Nanobody design against toxin Y4kP from Terasakiella

Target sequence: MQIIWLSSAQNDLRLIRDYIFTENPQAAKKVALRLLDKTKMLADMPEMGRSGRVNGTKELVFQDIPFIVVYQLTTEHIEVLRILHTSQKWPDEF

Starting nanobody, numbered sequentially along the chain: QVQLVESGGGLVQVGGSLRLSCVVSGSTFAMYPVGWYRQAPGKRREMVADIAMFGRAEYAGSVKGRFTISRDNAKKTSYLQMNNVKPEDTGVYYCRLRSKNSYWGQGTQVTVSS

Predicted complex (target, then binder):
């Protein structure tokens, strides 16, 4: 199943990476790869995320980093909507 | 192993200023919120200020407008700038890294004298 990263999710990833990079470039790379690698698993397991807080979305949860990948399924592909910090307030809709 | 070390405490006169520092090691500092808490003798530890990953800060009502929390990710350090201090600001100040497990420093004493 094809994975499409919306510009909002691409921007979230870039911001997270760049912010961590000022402290530790190796940690920034590790976090970015962790997010990408788990999201790639959706191609084979599109239902692996939990039901999202926003109706119609699913969430990839991580046990080792404080981020959540928000995505949705269509009949044809997977749309990655956002990468949010676990301490953020969540919007009512995306 | 995550370690937090507070510094900058001491004696300060009413109306004066003091800057506390919290240096964090053993964790990726930048991606976790940092909080400052204080505990006066016989009282519960209370939140003073909190700063999120991207810099949004929150304050207890009792210190709003007088204290400023900040963070420097390159130095893995949070600062608490305390201005116009009052006697009720006396206590031990702790920093906290709000990762999956909360990590605390050992505290730094602030004493406000008249």
């Amino acid at each position: 199943m094809q994975i499409i990263w919306l510009s909002s999710a691409q921007n979230d990833l870039r911001l997270i990476r760049d912010y961590i990079f000022t402290e530790n470039p190796q940690a920034a790379k590790k976090v970015a790869l962790r997010l990408l690698d788990k999201t790639k698993m959706l191609a084979d397991m599109p239902e692996m995320g939990r039901s999202g807080r926003v109706n119609g979305t699913k969430e990839l949860v991580f046990q080792d980093i404080p981020f959540i990948v928000v995505y949705q399924l269509t009949t044809e592909h997977i749309e990655v909507l956002r990468i949010l910090h676990t301490s953020q307030k969540w919007p009512d809709e995306f | 192993q995550v370690q937090l070390v507070e510094s900058g405490g001491g004696l300060v006169q009413v109306g004066g200023s003091l800057r506390l520092s919290c240096v964090v090691s053993g964790s990726t500092f930048a991606m976790y919120p940092v909080g400052w808490y204080r505990q006066a003798p016989g009282k519960r530890r209370e939140m003073v200020a909190d700063i999120a990953m991207f810099g949004r800060a929150e304050y207890a009502g009792s210190v709003k407008g007088r204290f400023t929390i900040s963070r420097d990710n390159a130095k893995k350090t949070s600062y608490l700038q305390m201005n116009n201090v009052k006697p009720e600001d006396t206590g031990v100040y702790y920093c906290r890294l709000r990762s999956k497990n909360s990590y605390w420093g050992q505290g730094t004493q602030v004493t406000v004298s008249s």

All structures and binding outcomes here are predictions from modeled interfaces, not measurements.

1. Q: Binder G55, in CDR2, only grazes target Y19. Is G55->D predicted to be harmful or helpful to the complex? A: Very helpful, and this candidate becomes the parent. D55 hydrogen-bonds to Y19 and rests against it. Binder A30 also gains contact with Y19, while binder M53 loses its backbone hydrogen bond there. A short carboxylate probably suits a tyrosine, which offers both a ring and a hydrogen-bond donor.

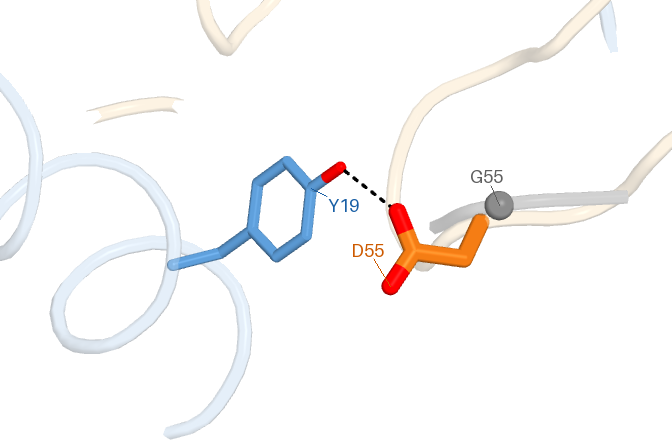
G55->D beside target Y19, with the old residue gray, the new one orange and the target's residues blue. Dashes in these pictures mark polar contacts in a single prediction; the discussion ignores those that don't recur across predictions.

2. Q: Binder T28, in CDR1, skims target I20, E23 and A27. Does T28->M help or hurt predicted binding? A: It helps, and is carried forward. M28 lies against E23 and A27, while binder A30 loses contact with I20. The longer, flexible side chain likely reaches helical surface that threonine cannot.

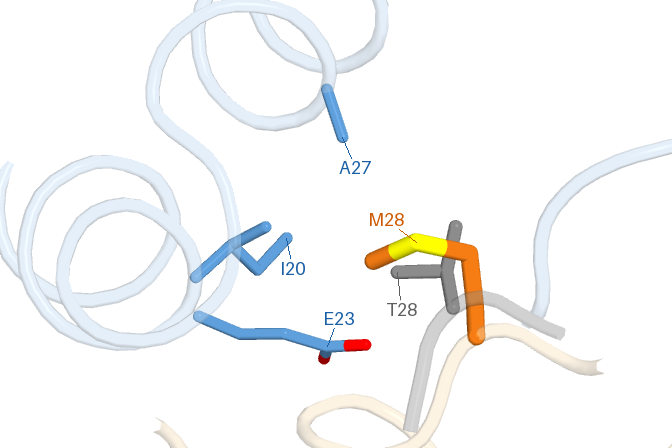
T28->M with target I20, E23 and A27.

3. Q: Binder S27 brushes target E23, and binder F54 sits against target L15, I16 and Y19. Would I regret ordering S27->I + F54->D, going by predicted binding? A: Probably; it gets far worse. The model finds no reliable pose. Putting a charge on that hydrophobic patch is the likely cause, though the replacements are not separated.

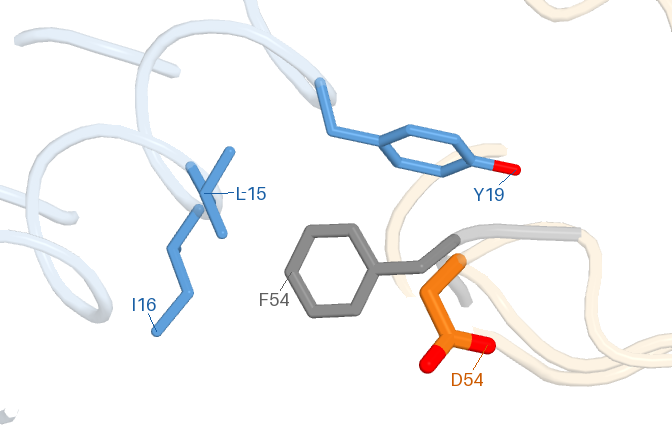
F54->D laid onto the parent's pose, with target L15, I16 and Y19.

4. Q: Binder M31, in CDR1, nestles among target I20, P66 and F67, and its backbone hydrogen-bonds to target H85. Predict the consequence of M31->V for target engagement. A: Probably weaker engagement. Valine keeps those contacts, while binder M28 trades target E23 for target V31. The contacts give no clear explanation, but a shorter, branched side chain may fill the site less well.

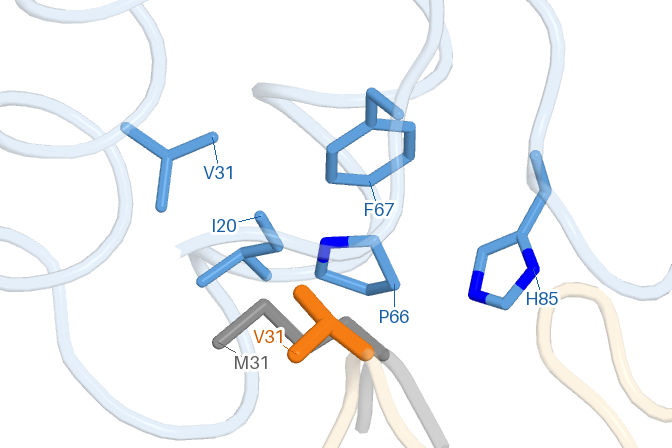
M31->V with target I20, V31, P66, F67 and H85.

5. Q: Binder M28 touches target E23 and A27, and binder D55 bonds to and leans on target Y19. Where is M28->I + D55->N predicted to land relative to the parent? A: Below it. I28 reaches only A27, and N55 keeps the hydrogen bond without the close packing. Either reduced reach or the lost charge could be responsible.

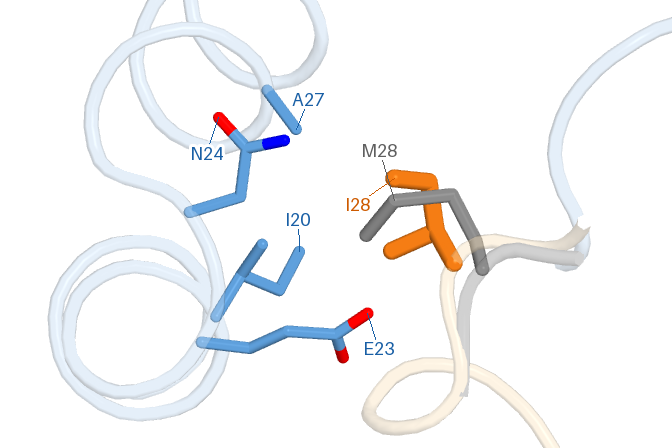
M28->I with target I20, E23, N24 and A27.

6. Q: Binder Y32 rests on target P66, and binder F54 covers target L15, I16 and Y19. Is Y32->R + F54->D expected to be harmful or helpful? A: Very harmful. Again no dependable pose emerges. Both candidates containing D54 behave this way, which casts suspicion on the aspartate, although losing the ring at 32 may contribute.

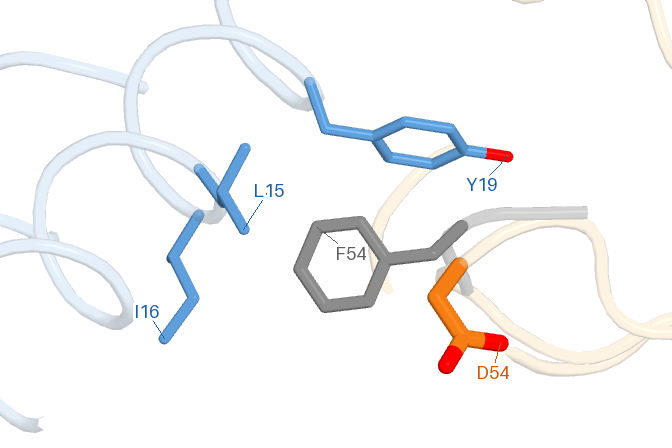
F54->D laid onto the parent's pose, beside target L15, I16 and Y19.

7. Q: Binder A30 lies against target Y19 and E23, with a backbone hydrogen bond to E23. Does A30->I help or hurt in the model? A: It hurts badly. I30 retains these contacts and adds target I20, but binder D55 and framework N73 stop packing against Y19. The extra bulk probably disturbs the fit around that tyrosine.

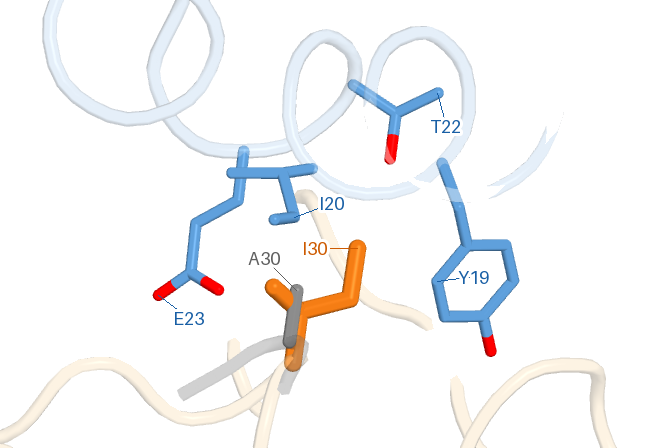
A30->I with target Y19, I20, T22 and E23.

8. Q: Binder F29 hydrogen-bonds through its backbone to target E23, and binder R56 grazes target Q88. Would I regret ordering F29->W + R56->Y? A: Probably; predicted binding is far worse. W29 keeps the bond and adds packing on E23, Y56 has no lasting contact, and binder N73 moves its hydrogen bond from target Y19 to T22. These changes do not explain so large a drop.

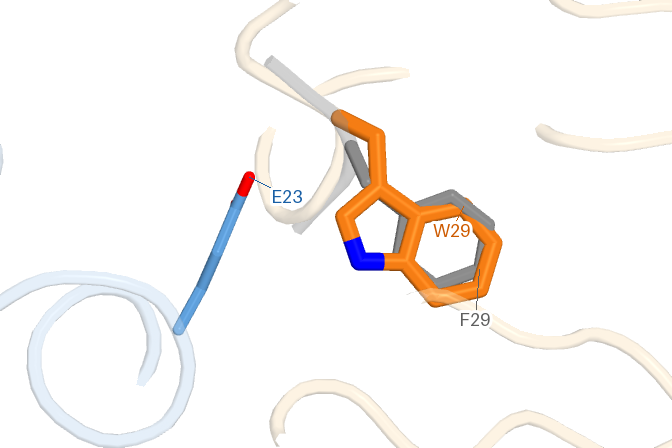
F29->W with target E23.

9. Q: Binder N101, in CDR3, makes no consistent contact with the target. Predict the consequence of N101->D for engagement. A: Probably no change, and the parent stays. D101 finds no partner either, so the charge seems to fall outside the interface.

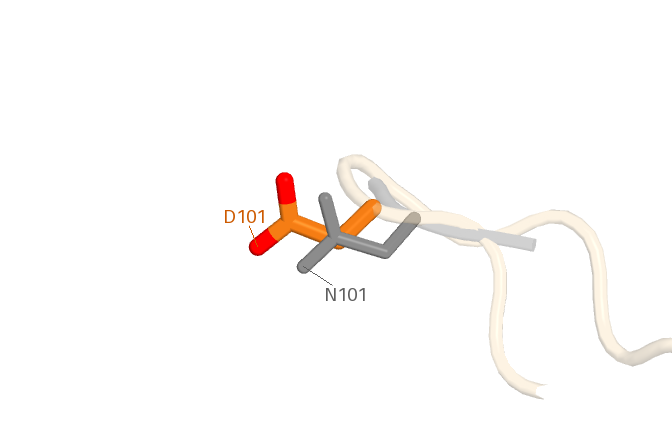
N101->D, with no target residue near enough to draw.

10. Q: Binder D55 hydrogen-bonds to and packs against target Y19. Where does the D55->W candidate land relative to the parent in predicted binding? A: Far below it. W55 contacts target H85, S87 and Q88 instead, and binder N73 also loses its hydrogen bond to Y19. The new surface apparently cannot make up for the polar bonds to the tyrosine.

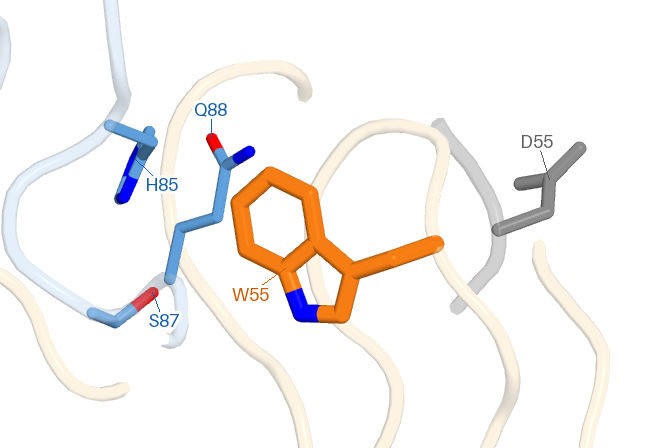
D55->W with target H85, S87 and Q88, the old binder laid onto the new pose.

11. Q: Binder M28 lies on target E23 and A27, while binder S99, in CDR3, has no regular partner. Is M28->R + S99->A predicted to be harmful or helpful? A: Helpful, and both replacements enter the parent. R28 forms a salt bridge with E23 and still touches A27. Binder N73 and A74 gain hydrogen bonds to target T22, while binder K76 stops packing on E23. A99 has no steady contact, so arginine's combination of reach and charge is the likelier cause, though it is not tested alone.

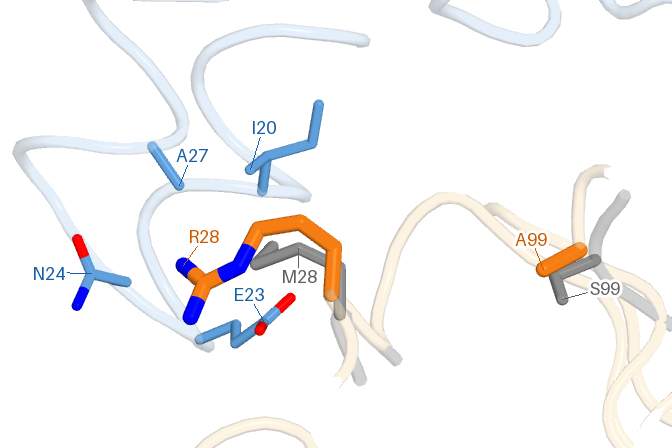
M28->R + S99->A, with target I20, E23, N24 and A27.

12. Q: Binder R28 pairs with target E23 and touches A27, and binder F54 covers target L15, I16 and Y19. Does R28->Q + F54->W help or hurt predicted binding? A: It hurts. Q28 only skims the target, and binder K76 takes over the salt bridge. W54 keeps the patch covered and adds a hydrogen bond to the L15 backbone. Losing arginine looks the likelier cost, but tryptophan cannot be cleared.

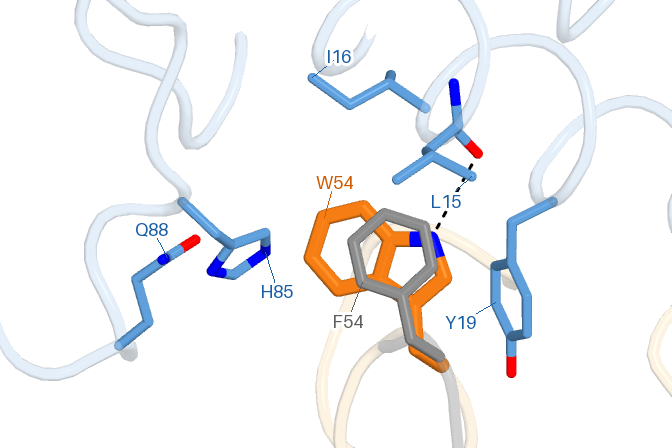
F54->W with target L15, I16, Y19, H85 and Q88.

13. Q: Binder P33, in CDR1, sits against target H85, and binder K100, in CDR3, brushes target Q63. Would I regret ordering P33->F + K100->R? A: Probably; modeled binding gets worse. F33 touches H85 and target S87, and R100 hydrogen-bonds to the Q63 backbone. Added contacts do not account for a decline; perhaps the loop misses proline's rigidity or is crowded by the ring.

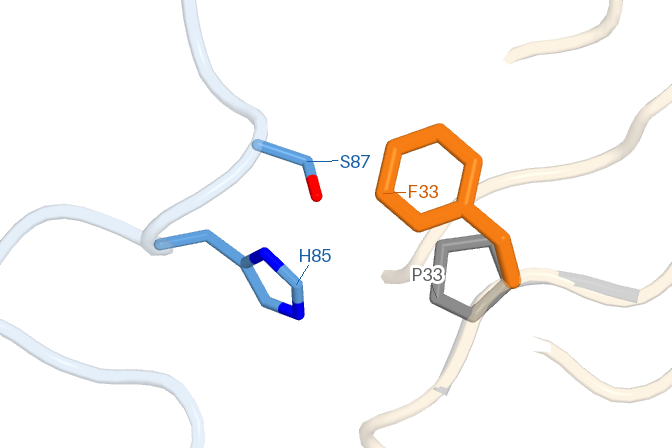
P33->F with target H85 and S87.

14. Q: Binder Y32 rests on target P66, and binder R56, in CDR2, just reaches target Q88. Predict the consequence of Y32->F + R56->F for engagement. A: Probably weaker engagement. F32 stays on P66, and F56 has no stable partner. The contacts change too little to show whether the missing hydroxyl or the missing arginine matters.

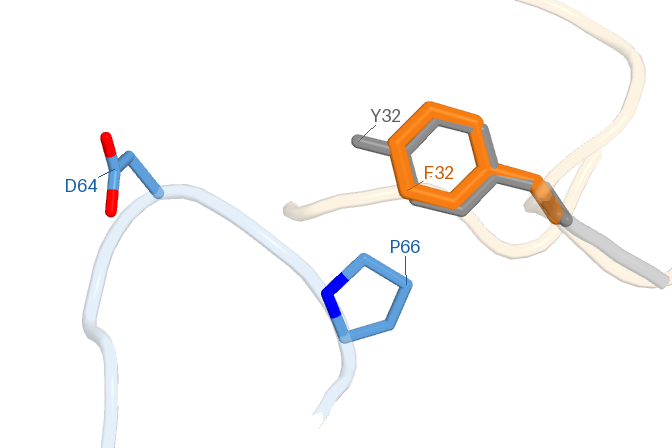
Y32->F with target D64 and P66.

15. Q: Binder Y32 leans on target P66, and binder A52, in CDR2, grazes target Y19. Where is Y32->K + A52->F expected to land relative to the parent? A: Far below it. K32 loses steady contact, F52 meets target S87, and hydrogen bonds from binder N73 to Y19 and from binder A74 to target T22 disappear. Removing a ring from the proline could be costly, as could crowding position 52.

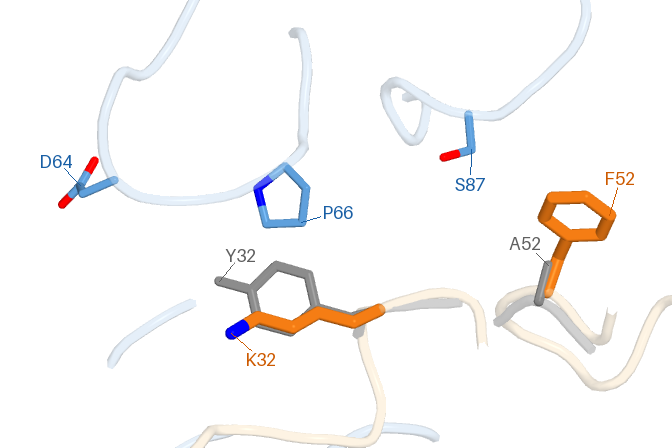
Y32->K + A52->F with target D64, P66 and S87.

16. Q: Binder R28 has its salt bridge to target E23, and binder D55 its hydrogen bond to target Y19. Is R28->F + D55->F harmful or helpful to the modeled complex? A: Very harmful. The rings touch target A27 and Y19 respectively, but neither can make the polar bond it replaces. Binder K76 pairs with E23, while binder N73 loses target T22 and its packing on Y19. Nonpolar contact alone seems insufficient at one or both sites.

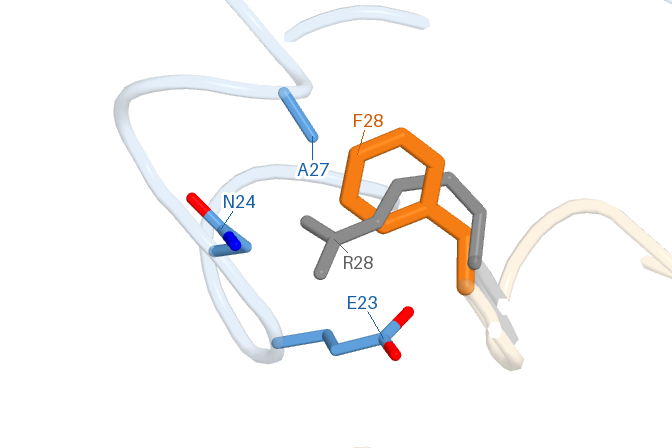
R28->F with target E23, N24 and A27.

17. Q: Binder R28 engages target E23 and A27, and binder F54 spans target L15, I16 and Y19. Does R28->M + F54->L help or hurt predicted binding? A: It hurts. M28 keeps both neighbors without the salt bridge, and the smaller L54 misses I16. Binder N73 loses its hydrogen bonds to Y19 and target T22, though binder R56 gains one to target Q88. Both replacements plausibly contribute.

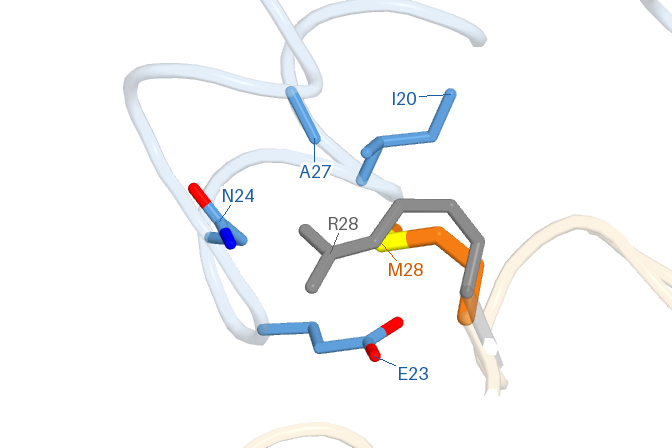
R28->M with target I20, E23, N24 and A27.

18. Q: Binder P33 sits against target H85. Would I regret ordering P33->D? A: Not really; predicted binding is about the same, and the parent stays. D33 exchanges that packing for a hydrogen bond to target S87. The trade appears even, so proline is not essential here.

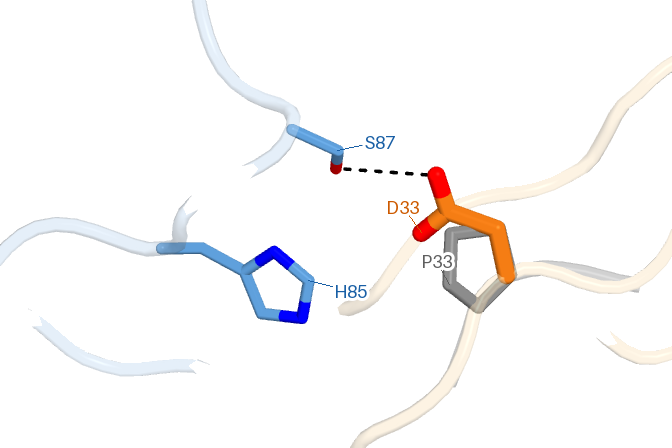
P33->D with target H85 and S87.

19. Q: Binder Y32 and P33 rest on target P66 and H85 respectively. Predict the consequence of Y32->Q + P33->R for engagement. A: Probably much weaker engagement. Q32 has no lasting contact, R33 only brushes target S87, and binder A74 loses its bond to target T22. A new hydrogen bond from binder R71 to target Y19 apparently cannot offset losing two adjacent CDR1 contacts.

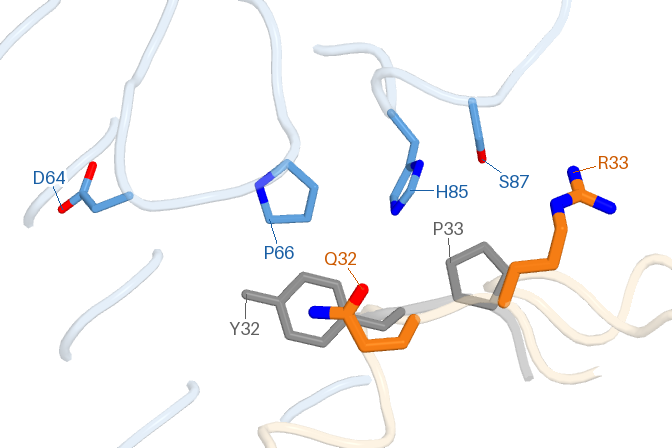
Y32->Q + P33->R with target D64, P66, H85 and S87.

The best design is candidate 11, carrying T28->R + G55->D + S99->A. It has a confidently modeled interface and is predicted to bind far better than the start.

Final sequence: QVQLVESGGGLVQVGGSLRLSCVVSGSRFAMYPVGWYRQAPGKRREMVADIAMFDRAEYAGSVKGRFTISRDNAKKTSYLQMNNVKPEDTGVYYCRLRAKNSYWGQGTQVTVSS

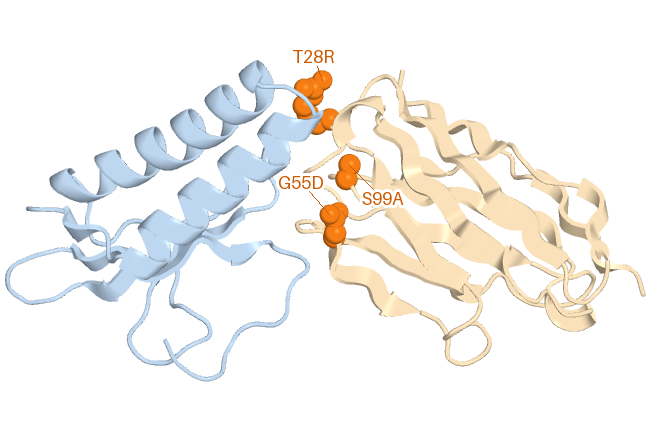
The final complex, with the target pale blue, the binder pale orange and the side chains that differ from the start as orange spheres.

For this target, the predictions favor a binder that grips the helical stretch from L15 to A27 with CDR1, CDR2 and nearby framework. Binder position 55 does best with aspartate against target Y19, and position 28 with a long side chain, preferably arginine, reaching target E23 and A27. Binder M31, M53 and F54 supply hydrophobic cover for target L15, I16, I20 and F67. Binder Y32 rests on target P66, and framework N73 and A74 hydrogen-bond to target T22. Position 30 should stay small, and position 33 accepts proline or aspartate.

The predictions disfavor bulk at binder position 30, valine at 31 and large aromatics at 55. On the weaker evidence of paired replacements, they also disfavor aspartate at 54 and losing the ring at 32. Extra contacts are a poor guide by themselves, particularly when they come at the expense of those around target Y19.